Fitting a helical minibinder to a clostridial acetyltransferase

A phenylalanine sits directly beside another in a loop of a GNAT family acetyltransferase from Clostridia, making a conspicuously oily spot in a protein rich in charged residues. That acetyltransferase was the target for a helical minibinder of 94 residues.

Target sequence: MKKNVPADERQMRDMGDTPKIEETTFYHINYYLYGKAFKGSYQGMRFRLARNPLENVFFKPKEVQNAGTLMATVWPEPFSYENTDDEKKLTKEFPFSEDGKLAAVDWFNEQYESRKEEWDAAKHTDWSSLRK

Starting binder: SHLMTNDEKHYMMDQVMFSALEILKKNKYDDKVAEAVFNTIMDVLDEFFEKGETKISKDLYDKLYRKLEKIVKGKMKKKDFEDLMKRIKKIMNQ

Backbone model:
Amino acid sequence: MKKNVPADERQMRDMGDTPKIEETTFYHINYYLYGKAFKGSYQGMRFRLARNPLENVFFKPKEVQNAGTLMATVWPEPFSYENTDDEKKLTKEFPFSEDGKLAAVDWFNEQYESRKEEWDAAKHTDWSSLRK
Amino acid sequence: SHLMTNDEKHYMMDQVMFSALEILKKNKYDDKVAEAVFNTIMDVLDEFFEKGETKISKDLYDKLYRKLEKIVKGKMKKKDFEDLMKRIKKIMNQ
């Protein structure tokens, strides 16, 4: 039985080959109030930024809105967040604020640079493992 | 024909989302209706930003109108929906 093909790759933002993951491609903090995750890929590293808890709080008071955190996760290609074993994921939480979002983007770039060999090995160039 | 920076795109999204929130709260729509409206707007604008589009078009507005109209049918007063769409159009024409 074949393993899962990356089922949600079409929904992920490919950051391409820019010098780094750019903060300006992320949504403003208000995006994260309605239970939706931002997902992307950069040079073999996949990442996700989402409110924790992941729920729609857009109509709630600011105290409720700001009580959550931003949960940042990185993992190697080729699978989606949902189809990747938790052991392959590294997660860090940040304050639910614009400054916390900026810190999360910095953390993504730190993870890329500090584990570059891992991401290079994971790059989605290994379709040859499929049997024909 | 103005080419938008990413900051301008994100600011426009915030203006649209807060305008929608204002109308939905003011007219006391329940959370289910509000969530459907907000998610629909975000899905359309998210697709626009994913493509790297730098220019707002009538096609984007028309797509929003069609998708929102379908979602709110029978759930939102026509007057409130038209007020919402007028505000969105004004924001997109800035």

All structures here were computed, so every effect on binding is a prediction rather than a measurement. Each candidate was made from the working design, the best so far, and compared with it. The starting binder had no reliable placement on the target.

The first candidate put D46Y and E50Y into the binder's second helix and was predicted to impair binding. Exchanging two acids for aromatic rings left the binder still without a dependable pose, so contacts could not explain the result. Both changes were dropped.

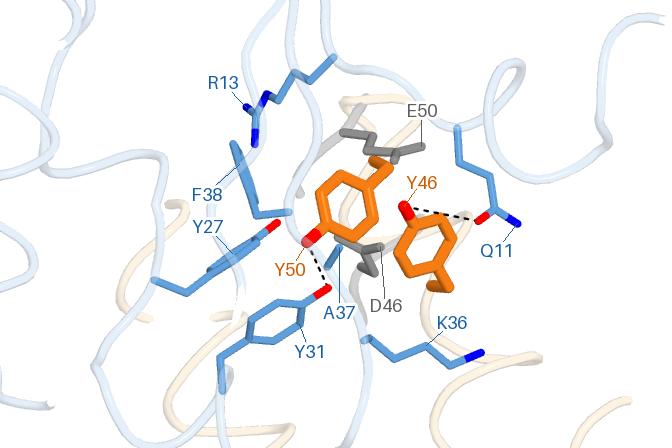
D46Y and E50Y near target R13, Y31 and K36, with old side chains in gray, new ones in orange and target residues in blue. Here and below, any dashes link polar atoms that lie close in one sampled model; the description keeps to bonds found in a majority of the models.

F18Q and K25I, in the first helix, were also predicted to impair binding. One removed a hydrophobic side chain and the other added one, but the placement remained uncertain and the starting sequence stayed.

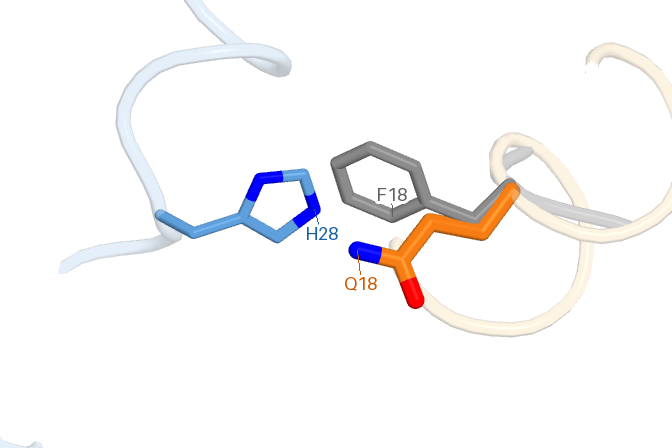
F18Q near target H28, with the old binder laid onto the new pose.

H10S, alone in the first helix, was predicted to improve binding greatly. The binder now took a well-defined position, with S10 resting against target H28 and hydrogen bonding to its backbone. A small hydroxyl side chain probably allowed a close approach that the histidine ring had obstructed. This became the working design.

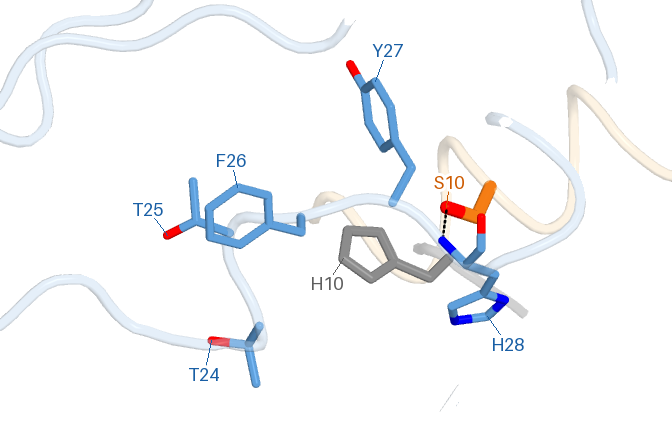
H10S beside target T25, Y27 and H28.

In the second helix, M42E was predicted to impair binding severely. The methionine had lain against target Y31, Y34 and K36, and with glutamate there the pose became unreliable. Although a lysine was nearby, burying a charge against tyrosine rings probably cost more than any attraction could repay. The binder kept M42.

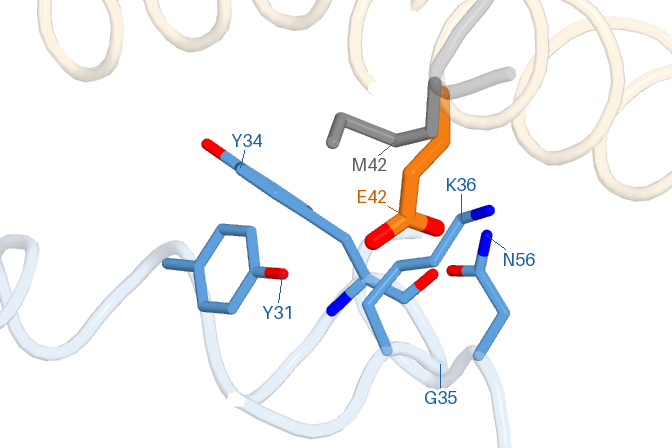
M42E laid onto the earlier pose, among target Y31, Y34 and K36.

The next candidate combined A34M and E35L in the second helix and was predicted to improve binding. Both original residues had touched target F59. Afterward, binder M34 had no steady partner and binder D31 slipped off F59, but L35 reached both target N56 and F59. Replacing an acid with leucine beside an aromatic ring was a plausible source of the gain, though neither change was tested alone. Both were carried forward.

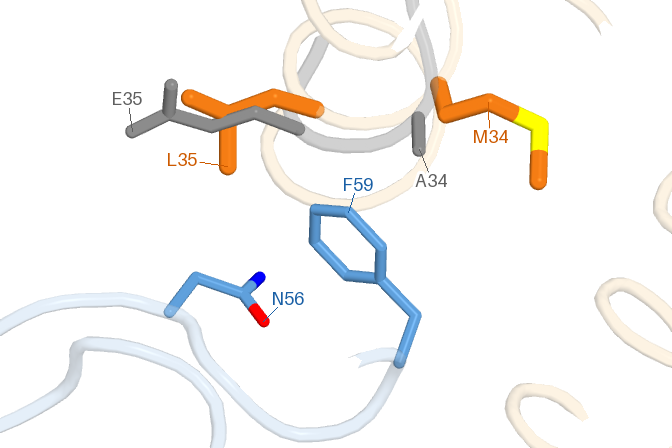
E35L and A34M with target N56 and F59.

Pairing S10T with F38M was predicted to impair binding sharply. Threonine still touched target H28 but lost serine's backbone hydrogen bond, and binder D14 stopped leaning on target N30. In the second helix, methionine kept the phenylalanine's contacts with target F58 and F59. Threonine's extra methyl group may have spoiled a tight fit, although F38M could have contributed. Neither was retained.

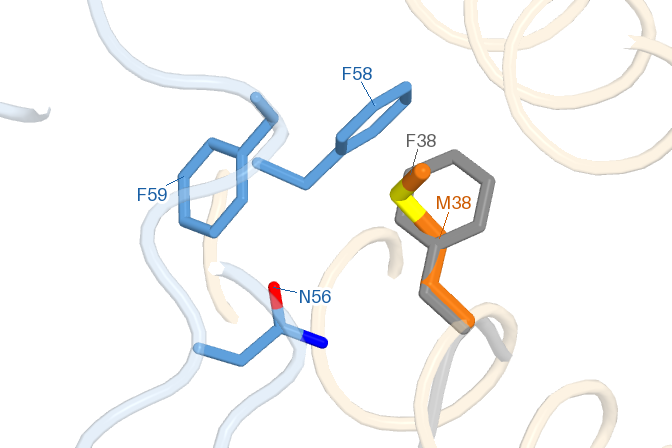
F38M beside target N56, F58 and F59.

N6Y and D31N together were predicted to impair binding heavily. In the first helix, N6 had hydrogen bonded to the backbone of target T25 and nestled against T25 and Y27. In the second, D31 had formed a salt bridge with target K60. With both replaced, the binder could no longer be placed with confidence, and the candidate was discarded.

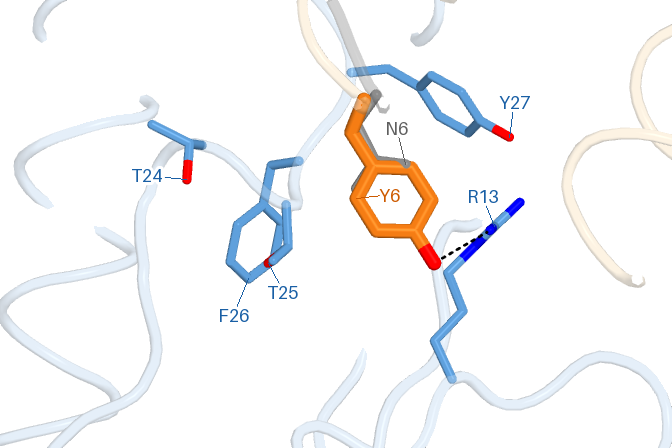
N6Y near target T24, T25 and Y27.

E69K reversed a charge in the binder's third helix and left predicted binding about the same. Neither side chain held a steady contact with the target, which probably explained the indifference. Binder D31 regained its touch on target F59, but the working design stayed as it was.

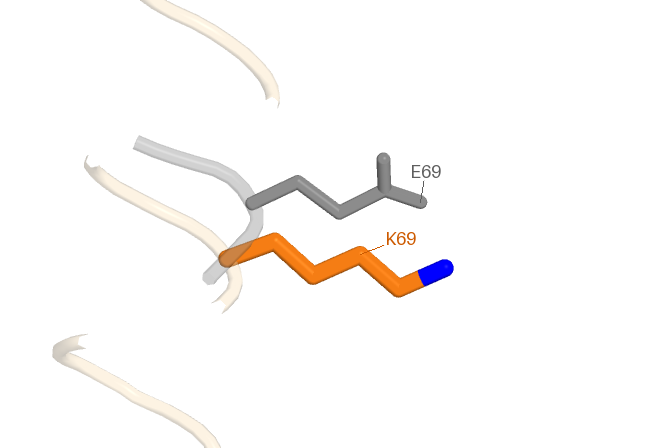
E69K, with no target residue close enough to be drawn.

Two tyrosines in the second helix, D31Y and F38Y, made little difference to predicted binding. The binder's new Y31 traded the salt bridge to target K60 for a hydrogen bond and lay against F59 and K60. Its Y38 still met target F58 and F59, while its D46 gained packing against target K36. The new interactions seemed only to match the old, and the pair was not adopted.

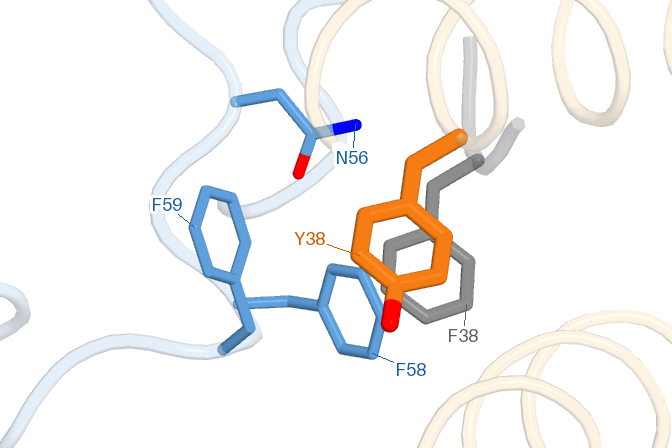
F38Y beside target N56, F58 and F59.

N6Q and D14N, both in the first helix, were predicted to impair binding greatly. Glutamine preserved the contacts with target T25 and Y27. At binder position 14, asparagine kept the hydrogen bond to target Y34 but lost aspartate's bond and packing with N30. Fresh contacts from binder M13, D31 and D46 did not compensate. The lost charge or glutamine's extra length may have mattered, and both changes were dropped.

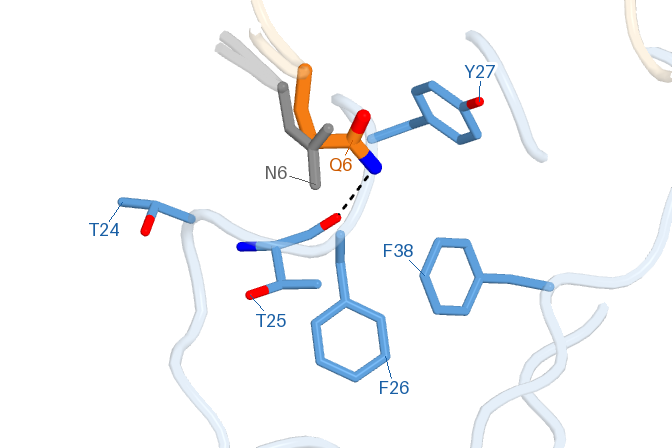
N6Q beside target T25, F26 and Y27.

With L21G and D31G, the next candidate was predicted to impair binding. L21, in the first helix, had rested on target F58 and F59, whereas glycine only grazed F58. Binder G31 merely brushed F59 and could not form the salt bridge to target K60. Glycine also tends to loosen helices, so the cost may have gone beyond lost contacts. The working design stood.

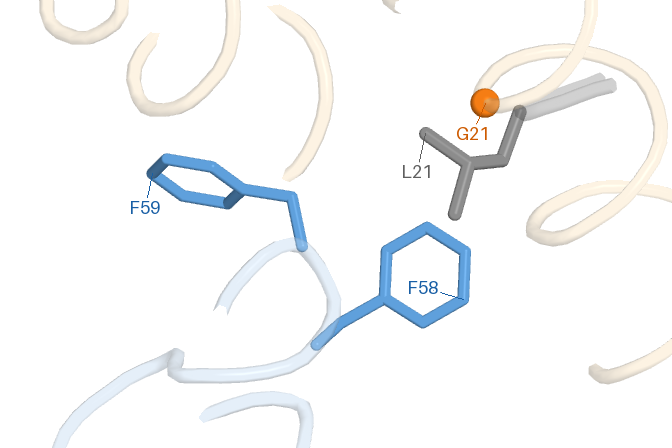
L21G opposite target F58 and F59.

M17L and L21Y, a turn apart in the first helix, were predicted to impair binding severely. M17 had spanned target Y34 and F58, next to L21 on F58 and F59, and the altered binder had no trustworthy pose. A branched leucine or a bulky tyrosine may have fitted poorly against those rings. Neither went forward.

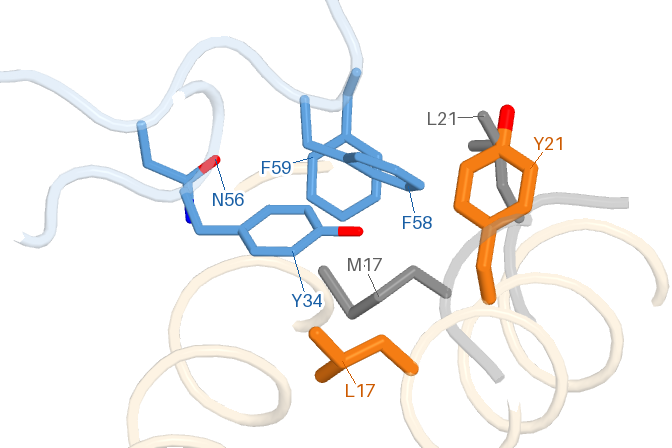
M17L and L21Y with target Y34, N56, F58 and F59.

L21I with D46Q left predicted binding essentially unchanged. Isoleucine maintained the contacts with target F58 and F59, as might be expected of a similarly sized hydrocarbon. Glutamine gave up the salt bridge to target K36 but lay against that lysine and hydrogen bonded to target Y31 and the backbone of A37, perhaps an even exchange. The binder kept L21 and D46.

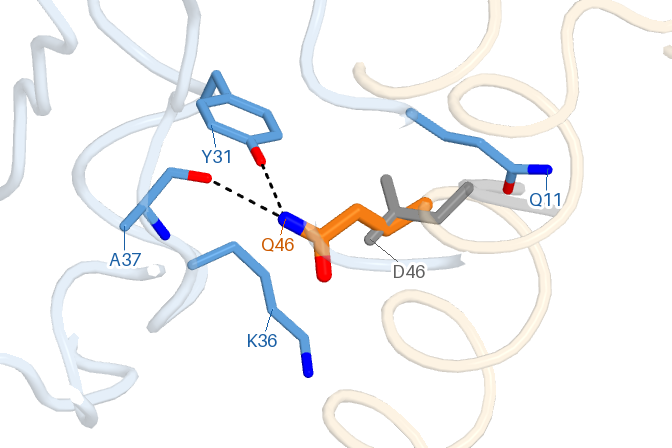
D46Q among target Y31, K36 and A37.

The combination of M17Q and D43E was predicted to impair binding. Glutamine still reached target Y34 and F58, but offered their rings a polar amide in place of an oily side chain. In the second helix, lengthening D43 broke its salt bridge with target K36, while binder D31 picked up contact with F59. Either change could have caused the decline, and both were set aside.

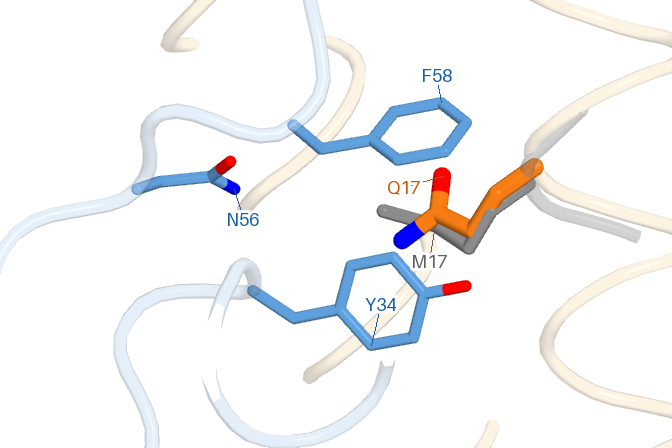
M17Q beside target Y34, N56 and F58.

N6F and M42W brought large rings into the first and second helices and were predicted to impair binding drastically. Phenylalanine could not supply asparagine's hydrogen bond to the backbone of target T25, and tryptophan may have been too big for methionine's place among target Y31, Y34 and K36. The binder's position became uncertain, and neither change was kept.

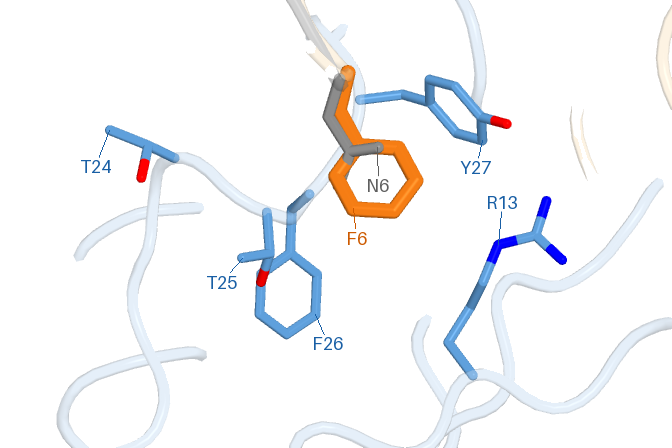
N6F near target T24, T25 and Y27.

M13I in the first helix and F38L in the second were together predicted to improve binding. Isoleucine kept methionine's contact with target Y27 and exchanged target Y31 for Y34, while leucine stayed on F58 and F59. Elsewhere, binder S10 gained another hydrogen bond to target H28, binder K25 bonded to the backbone of target F59, and binder D31 settled against that same residue. In return, binder D14 let go of target N30, and binder D46 lost its salt bridge to K36. The more compact side chains may have let the helices seat better, though the credit could not be divided. Both entered the working design.

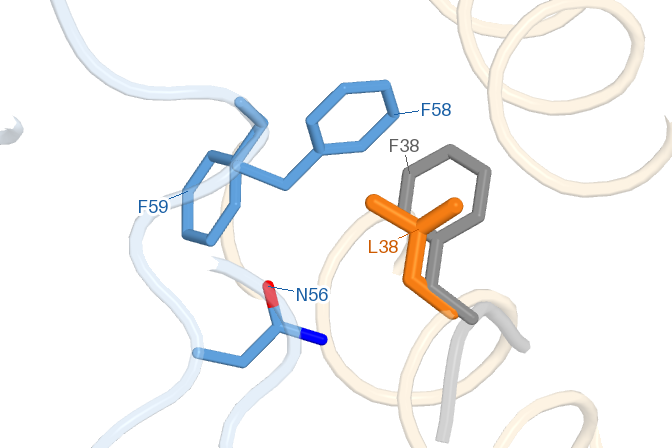
F38L beside target N56, F58 and F59.

A candidate carrying D14I and D46F was predicted to impair binding severely. Binder D14 had hydrogen bonded to target Y34, while D46 had a salt bridge to target R13 and a hydrogen bond to target Y31. Hydrocarbon side chains could make none of these, probably explaining why no reliable pose remained. Both aspartates stayed.

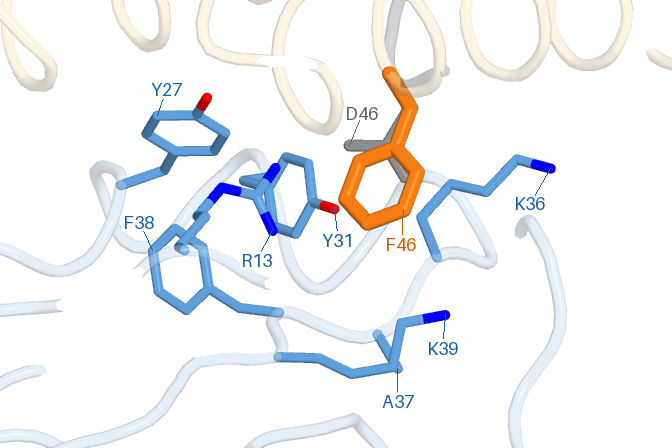
D46F laid onto the earlier pose, near target R13, Y31 and K36.

Combining L21N with D46E was predicted to impair binding. Asparagine still touched target F58 and F59, but was likely too polar to suit them. Glutamate kept the hydrogen bond to target Y31 and lost the salt bridge to R13. Binder K25 also lost its bond to target F59, L38 its contact with target F58, and E50 its salt bridge to target K39. The pair was set aside.

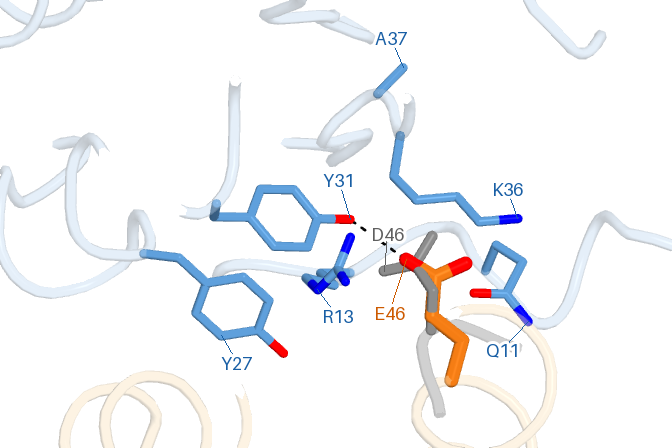
D46E near target R13, Y31 and K36.

I13F and L21F, both in the first helix, were predicted to impair binding greatly. Binder I13 had fitted against target Y27 and Y34, and L21 against target F58 and F59. With phenylalanines in their place the binder had no dependable position, perhaps because the rings crowded the interface. Neither was adopted.

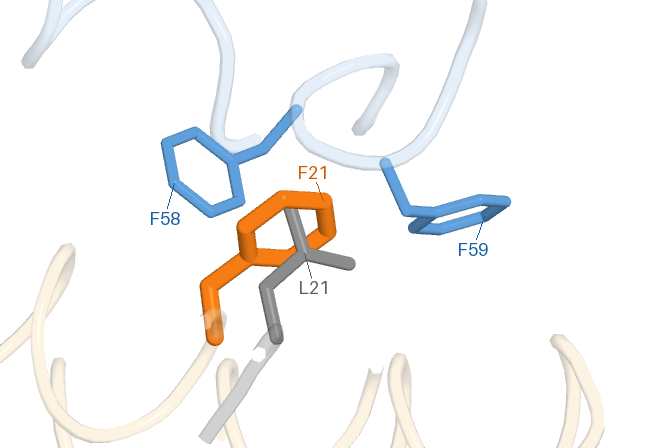
L21F opposite target F58 and F59.

The best design overall carried H10S, M13I, A34M, E35L and F38L. It had a confidently modeled interface and was predicted to bind far better than the starting binder.

Final binder: SHLMTNDEKSYMIDQVMFSALEILKKNKYDDKVMLAVLNTIMDVLDEFFEKGETKISKDLYDKLYRKLEKIVKGKMKKKDFEDLMKRIKKIMNQ

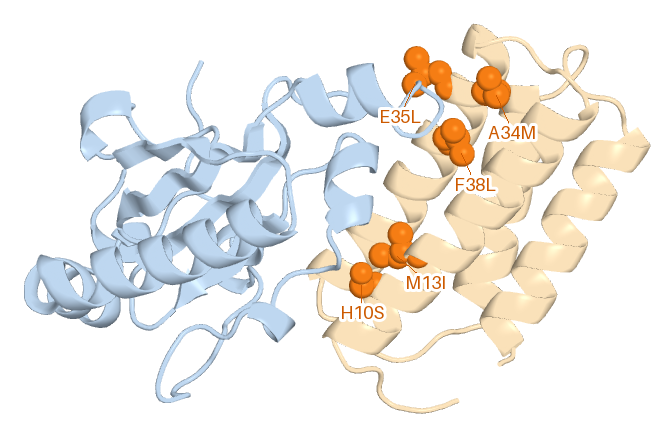
The final complex, with the target in pale blue, the binder in pale orange and side chains that differ from the start as orange spheres.

The predictions favored medium-sized hydrophobic side chains against this target's aromatic rings: binder L21, L35 and L38 around the F58 and F59 loop, and I13, M17 and M42 against the target's tyrosines. Around them, they favored short polar residues, above all serine at binder position 10 for target H28, along with N6 for the backbone of target T25 and D14 for target Y34. Binder acids D31, D43, D46 and E50 met the target's lysines and R13, though neutral hydrogen bonding residues were tolerated at 31 and 46. Most changes came in pairs, so individual blame remained uncertain, but the predictions argued against bulk at binder positions 6 and 10, aromatic rings at 13 and 21, glycine at 21, polar groups at 17 and 21, an acid or tryptophan at 42, and oily replacements for the aspartates at 14 and 46.